Designing a minibinder for a DUF4334 domain-containing protein

A surface that mixes oily side chains with arginines poses a chemical problem: a binder must shield the hydrocarbon from water without stranding the charges. Here that surface is formed by helices and loops of a DUF4334 domain-containing protein from Nevskiaceae, possibly just one domain of it, and the binder has 79 residues. All structures and effects described here are predicted by a model, and none has been checked by experiment.

Target sequence: MTTVDANDLPALSGIRSAQALFAGLSPPASLSGCWRAEFVGPGWLRRLAPLGMRVSPLYGWRGKRFDAEGQGLNLVRRRGRIQGLIPMSQEARASRLDGRPVLASRYAAAAPWLLRGVADEFRQLRPDCLLGLMTIDRPGLRGLALPFLLHRVADESSLA

Starting binder: MSDDDDTEEVERLLREALESGSSESFLEALEDLASGGPRFSPDVRFLFSLFAAAFKRAGDVDPSDMREFFEDFIDILRR

In silico complex, binder last:
């Protein structure tokens, strides 16, 4: 017997459809909290994204954490422990994709080369879930906006 | 030479590889695009090399994933 699982939202199974869903959402009040990441999108993206992360400064990536002031860290699992690294800051701005409000996370100029030009734009999908679009402001890549989810968790230790 | 000509070349190469039905042909096309000289920015060529590396690690890739990748990537380039 085949059942429809809770993560079978059709809009999240494609890049264009996830972007269309994103366009109808509103920004969250804040990014504050601890968040577990989930890759979504078409099958090729979901299968290849974890492999791509293994060759990046974010290997072992599990999610993100932001404080009440909007300062954040990526959360990675290394040696069985969760470690925060590669700081980023929350920024309210117009989406580079549709010109409407988002909360974005962006990296400092000192961030690793692979994160140059990367910004994540977030809108509220459900009370404890954000839809994110990873964007890259580099020549030839500005049309790229790849979806993922952030699920609020009570404590980053649950990500280990 | 225009960005539309570059996109058409990418489309032609990937479509030919997709029509072959083998993941080896698709991987070869990605590697060719990664080495494609000054027509593509270094960032786009690097992206092709990352995809090639990921497909190599994945092994024999499902044809539906190759087709979805092709359609999504051409769409991104055309924007």
């Amino acid at each position: 017997m085949t059942t429809v699982d809770a993560n079978d939202l059709p809009a999240l199974s494609g890049i264009r459809s996830a972007q269309a869903l994103f366009a109808g959402l509103s920004p969250p009040a804040s990014l504050s909290g601890c968040w577990r990441a989930e890759f979504v999108g078409p099958g090729w993206l979901r299968r290849l994204a974890p492999l791509g992360m293994r060759v990046s400064p974010l290997y072992g990536w599990r999610g993100k954490r932001f404080d009440a002031e909007g300062q954040g860290l990526n959360l990675v699992r290394r040696r069985g422990r969760i470690q925060g690294l590669i700081p980023m800051s929350q920024e309210a701005r117009a989406s580079r994709l549709d010109g409407r409000p988002v909360l974005a996370s962006r990296y400092a100029a000192a961030a690793p080369w692979l994160l140059r030009g990367v910004a994540d734009e977030f809108r509220q999908l459900r009370p404890d879930c954000l839809l994110g679009l990873m964007t890259i402001d580099r020549p030839g890549l500005r049309g790229l906006a790849l979806p993922f989810l952030l699920h609020r968790v009570a404590d980053e230790s649950s990500l280990a | 030479m225009s960005d539309d000509d570059d996109t058409e070349e990418v489309e032609r190469l990937l479509r030919e590889a997709l029509e072959s039905g083998s993941s080896e042909s698709f991987l070869e096309a990605l590697e060719d695009l990664a080495s494609g000289g000054p027509r593509f920015s270094p960032d786009v060529r690097f992206l092709f090399s990352l995809f090639a590396a990921a497909f190599k690690r994945a092994g024999d890739v499902d044809p539906s994933d190759m087709r979805e990748f092709f359609e999504d990537f051409i769409d991104i380039l055309r924007r």

Every mutation is in the binder, and each mutant is compared with the parent, the best design up to that point.

Mutant 1. Q: What does F48V do in helix 3? A: It is predicted to improve binding. Neither the phenylalanine nor the smaller valine keeps steady contact with the target, so the contacts do not explain the gain. The effect may be indirect, through the binder's own packing. F48V is carried forward.

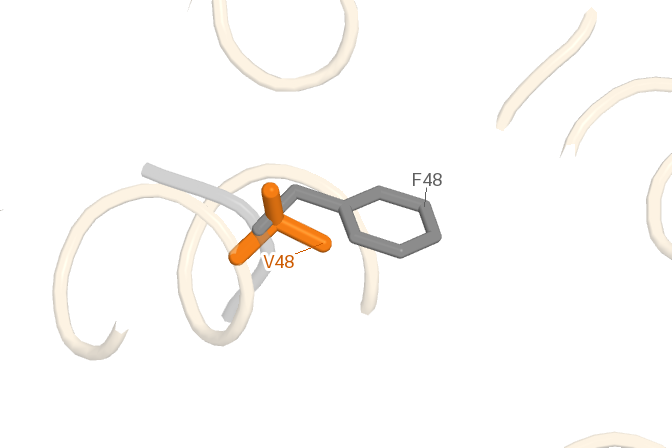
F48V, with no target residue near enough to draw; in the close-ups, old side chains are gray, new ones orange and target residues blue. The close-ups each come from a single predicted structure, whose polar contacts are dashed; some don't hold up in repeat predictions, and the text doesn't count them.

Mutant 2. Q: How does F55E, also in helix 3, fare? A: It scores far below the parent. The binder's F55 rests against target L48, whereas the glutamate mutant has no reliable bound arrangement. A leucine offers nothing to pay for stripping water from a carboxylate, which probably makes this a poor place for charge.

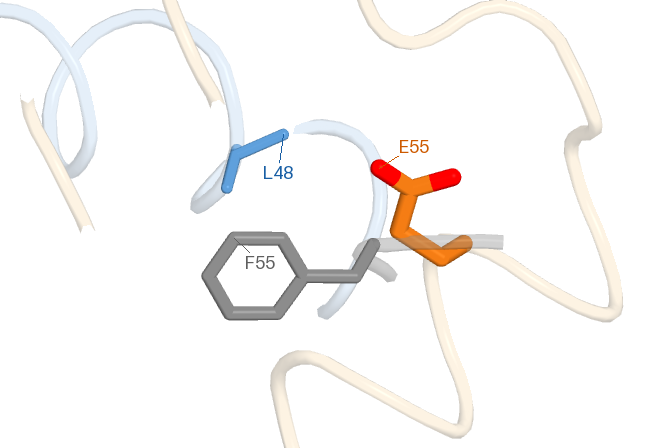
F55E beside target L48.

Mutant 3. Q: What follows from F51L in helix 3 with L77I in helix 4? A: The pair is predicted to be harmful. The binder's F51 packs against target W44, but leucine only grazes that ring, and position 77 loses its faint touch on target G140. Binder S41 and V44 gain contact with target P139 and L141, while binder R79 leaves target R16. Looser packing on the tryptophan is a plausible cause, though the two mutations cannot be separated.

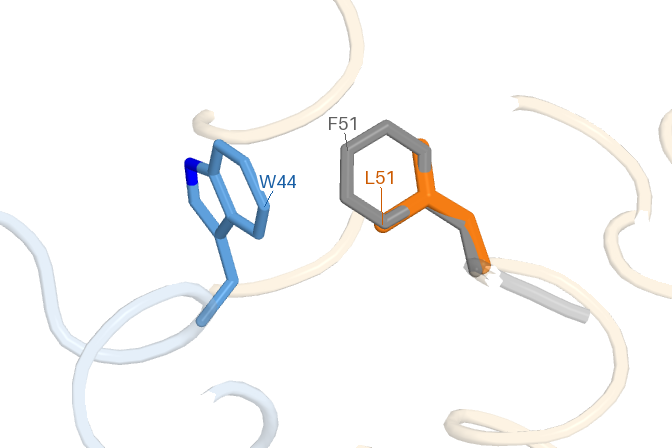
F51L beside target W44.

Mutant 4. Q: What about F46R in helix 3 with D65R in helix 4? A: Together they are expected to reduce affinity sharply. In the parent, F46 lies on target W113 and L114, and D65 forms a salt bridge with target R47. The mutant cannot be placed with confidence. One arginine brings charge to an oily patch and the other faces a like charge, so either could be responsible.

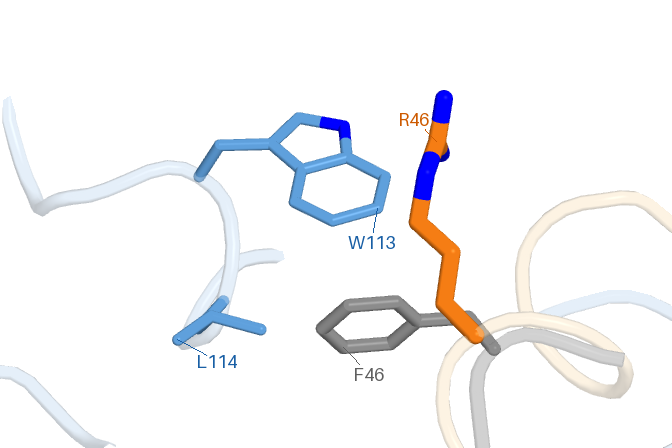
F46R with target W113 and L114, the mutant laid onto the parent's pose.

Mutant 5. Q: What is the effect of D65A alone? A: It is predicted to impair binding. Besides pairing with target R47, the aspartate packs against target W44 and hydrogen bonds to its backbone. Alanine can make neither polar interaction and hardly reaches W44. This single mutation shows that the aspartate contributes, probably by satisfying a charge and a backbone group at once.

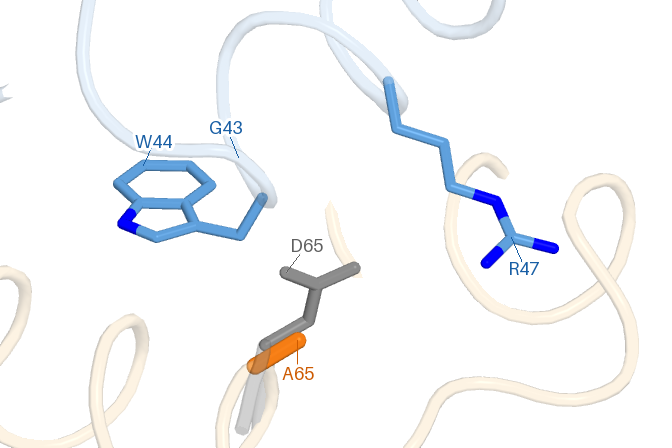
D65A near target G43, W44 and R47.

Mutant 6. Q: How do S41N, in the loop before helix 3, and L77N compare with the parent? A: They score far below it, and no dependable complex emerges. In the parent, binder S41 and L77 only brush target P139 and G140, respectively, so lost contacts explain little. Asparagine is a poorer helix former than leucine and bulkier than serine, so the binder's own shape may suffer.

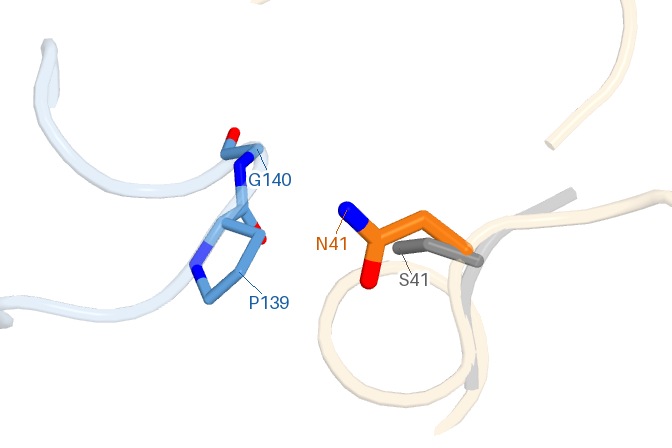
S41N near target P139 and G140.

Mutant 7. Q: What happens with D75H in helix 4? A: It is expected to reduce affinity. The aspartate forms a salt bridge with target R16, while the largely neutral histidine merely leans on it. Binder R79 also moves away from R16, losing both packing and a like-charge approach. Contact with this arginine appears to be a poor substitute for an opposite charge.

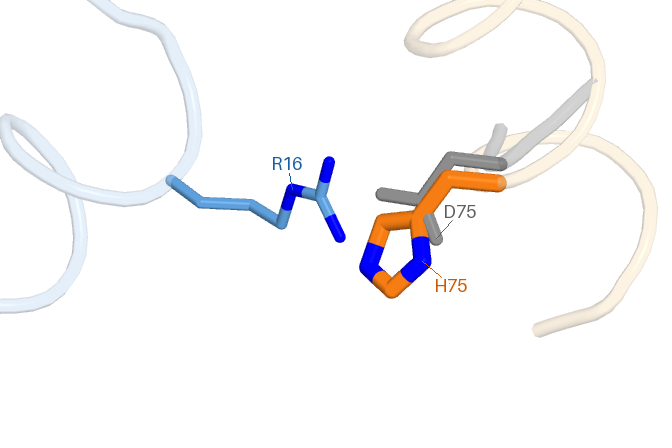
D75H beside target R16.

Mutant 8. Q: What comes of F51I with I76L in helix 4? A: The combination is predicted to be helpful. Binder position 51 still packs on target W44, and position 76 on target G143 and L144. The gains lie elsewhere: binder S41 and V44 settle against target P139 and L141, and binder R79 hydrogen bonds to the backbone of target G143. The reshaped side chains may seat the binder more snugly, but neither can take sole credit. Both pass into the parent.

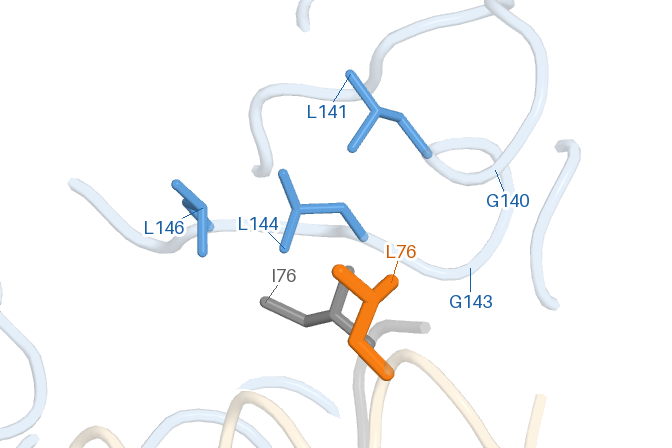
I76L among target G140, L141, G143, L144 and L146.

Mutant 9. Q: How does the design respond to D43N in helix 3 and R79I at the chain's end? A: It scores below the parent. Asparagine exchanges a salt bridge with target R138 for hydrogen bonds to R138 and the P139 backbone. Isoleucine still touches target G143 and removes a like charge near target R16, but gives up hydrogen bonds to target Q19 and the G143 backbone. Binder L76 gains contact with target L141, while binder S41 and V44 lose packing on that loop. The losses seem to outweigh the gains, with each mutation's share unknown.

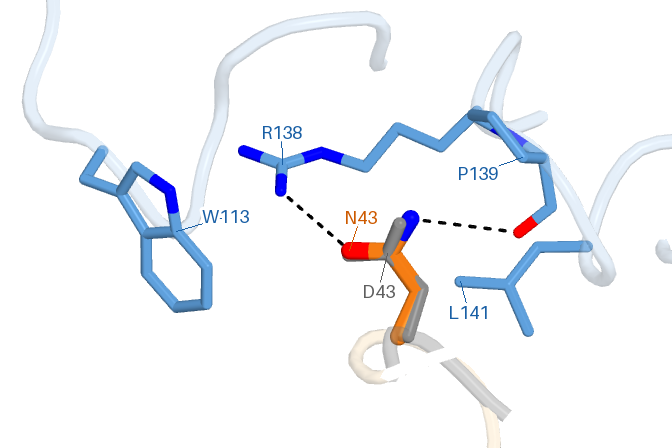
D43N near target W113, R138, P139 and L141.

Mutant 10. Q: What does F69T do in helix 4? A: It is predicted to be very harmful. The binder's F69 packs against target W44, and with threonine the model finds no convincing way to dock. A short, partly polar side chain probably cannot cover the broad indole ring as phenylalanine does.

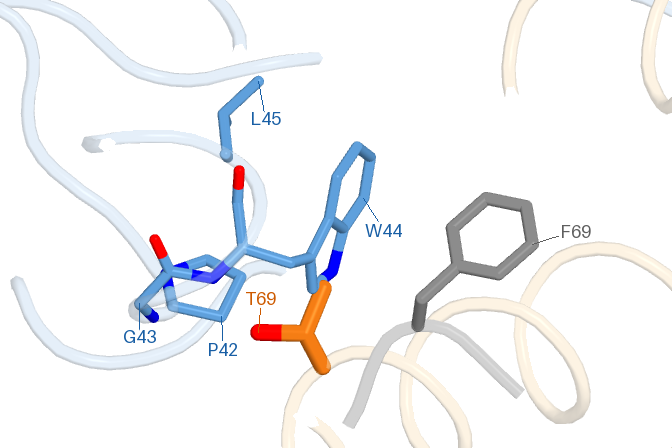
F69T with target P42, G43, W44 and L45, the mutant laid onto the parent's pose.

Mutant 11. Q: What is the result of F55V with D75W? A: The pair is predicted to impair binding. Valine still reaches target L48, binder A54 picks up target L51, and binder R79 no longer crowds the like charge of target R16. Tryptophan, however, only packs on R16 where aspartate made a salt bridge. This echoes D75H, although the smaller side chain at 55 may also cost something.

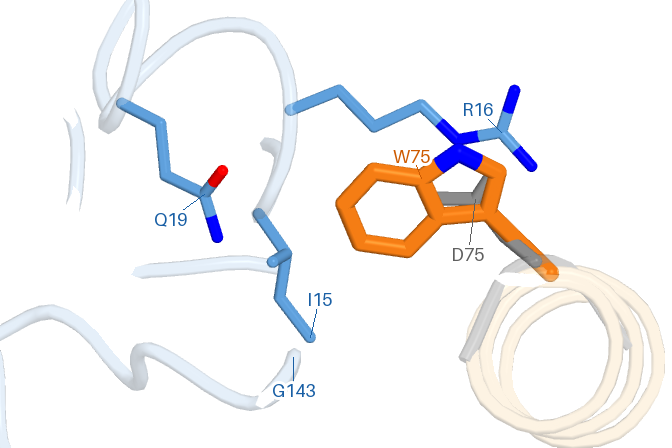
D75W near target I15, R16, Q19 and G143.

Mutant 12. Q: And L47I with F55R, both in helix 3? A: A large drop in affinity is expected, and the bound arrangement becomes uncertain. In the parent, L47 lightly touches target L141 and F55 lies on target L48. Given F55E, charge beside that leucine is the likelier culprit, but L47I is not tested alone.

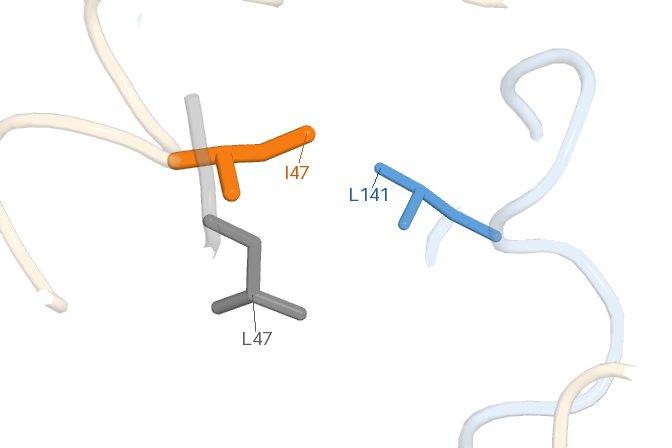
L47I beside target L141.

Mutant 13. Q: Where do E68A and L76I, both in helix 4, leave the design? A: They are predicted to be harmless, scoring about level with the parent, which stays in place. Alanine gives up the glutamate's packing on target P42 and hydrogen bond to the target G43 backbone, and just skims target W44. Isoleucine keeps contact with target G143 and L144, though binder D43 leaves target L141 and binder R79 loses its bond to G143. These interactions look dispensable, unless the mutations offset each other.

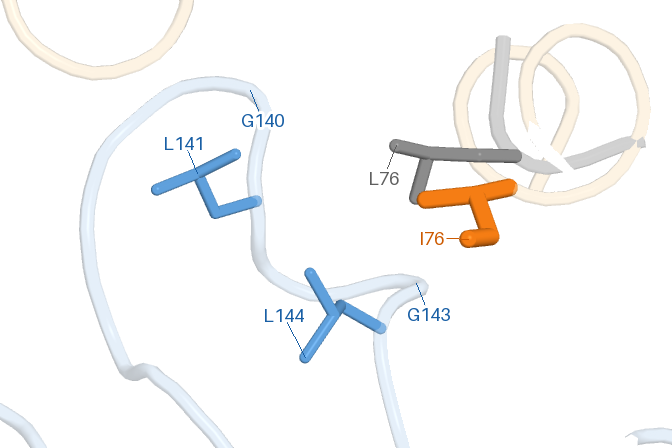
L76I among target G140, L141, G143 and L144.

Mutant 14. Q: What happens when A54Y in helix 3 joins D72L in helix 4? A: The mutant scores far below the parent and yields no trustworthy complex. The binder's A54 touches target L48, while its D72 packs on target I15 and W44 and hydrogen bonds to W44. Leucine cannot make that bond, and tyrosine may be too bulky for its spot; either could explain the result.

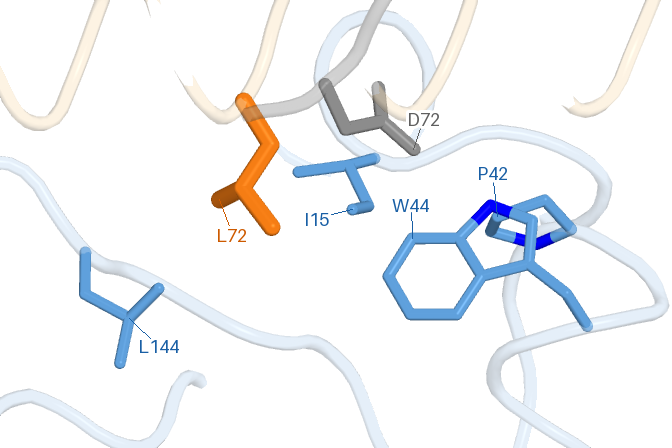
D72L near target I15, P42, W44 and L144.

Mutant 15. Q: What about S41T with A54L? A: They are expected to enhance affinity. Threonine preserves serine's packing on target P139 and its hydrogen bond to that backbone. Leucine extends beyond target L48 to target L51 and G52, and binder I51 now meets L48 too. Wider coverage of this nonpolar helix face is the likely benefit, although threonine may contribute. Both mutations are kept.

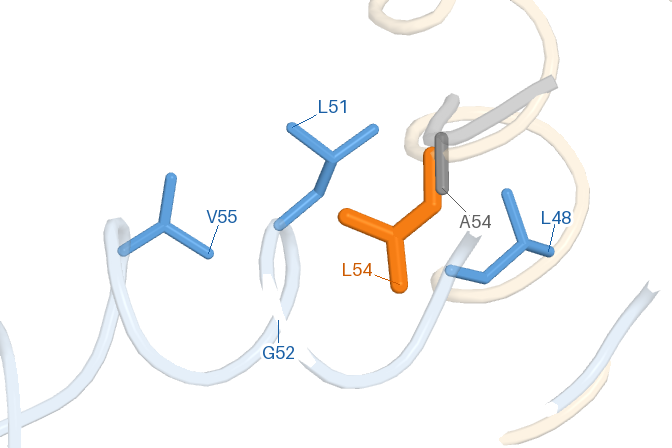
A54L against target L48, L51, G52 and V55.

Mutant 16. Q: How do I51L and F69L fare? A: They are predicted to impair binding severely. Both leucines touch target W44, but binder position 51 loses target L48. That loss, or replacing the flat ring at 69, may loosen the fit around the tryptophan. The result agrees with the earlier mutants carrying F51L and F69T, without isolating either mutation.

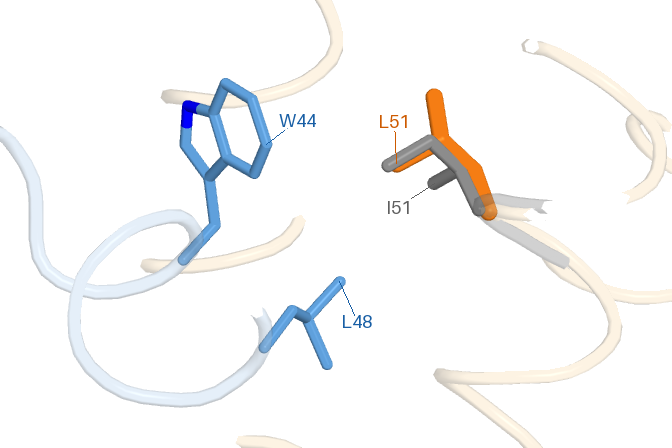
I51L near target W44 and L48.

The best design overall is mutant 15, which carries S41T, F48V, F51I, A54L and I76L. It scores far above the starting binder, and its interface is predicted with confidence.

Final binder: MSDDDDTEEVERLLREALESGSSESFLEALEDLASGGPRFTPDVRFLVSLIAALFKRAGDVDPSDMREFFEDFIDLLRR

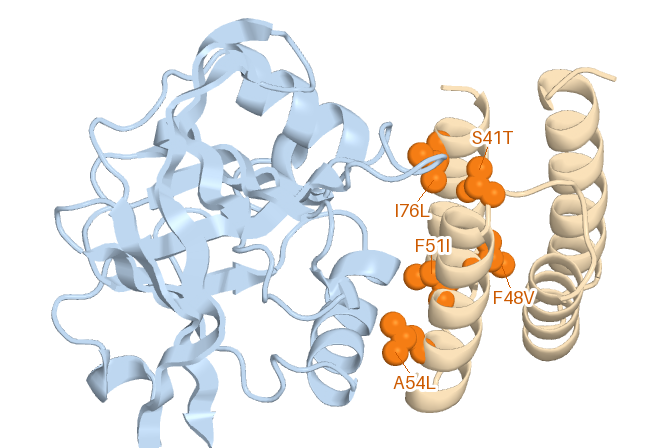
The final complex, with the target pale blue, the binder pale orange and the side chains that differ from the start as orange spheres.

For this target, the predictions favor a close nonpolar fit around W44 and L48, supplied by the binder's I51, L54, F55 and F69. Binder F46 adds packing on target L114, while binder V44, L47 and L76 cover the target loop from G140 to L144.

Around this core, they favor aspartates at binder positions 65 and 75, facing target R47 and R16. With less direct evidence, they also favor D43 against target R138, D72 bonded to target W44, a small hydroxyl side chain at 41 and a hydrogen bond donor at 79. Binder position 68 appears more tolerant.

The changes to avoid are a charge at binder position 55, a small polar residue at 69 and the loss of an acid facing an arginine. Even swaps among nonpolar residues call for care near target W44, where shape seems to matter as well as oiliness.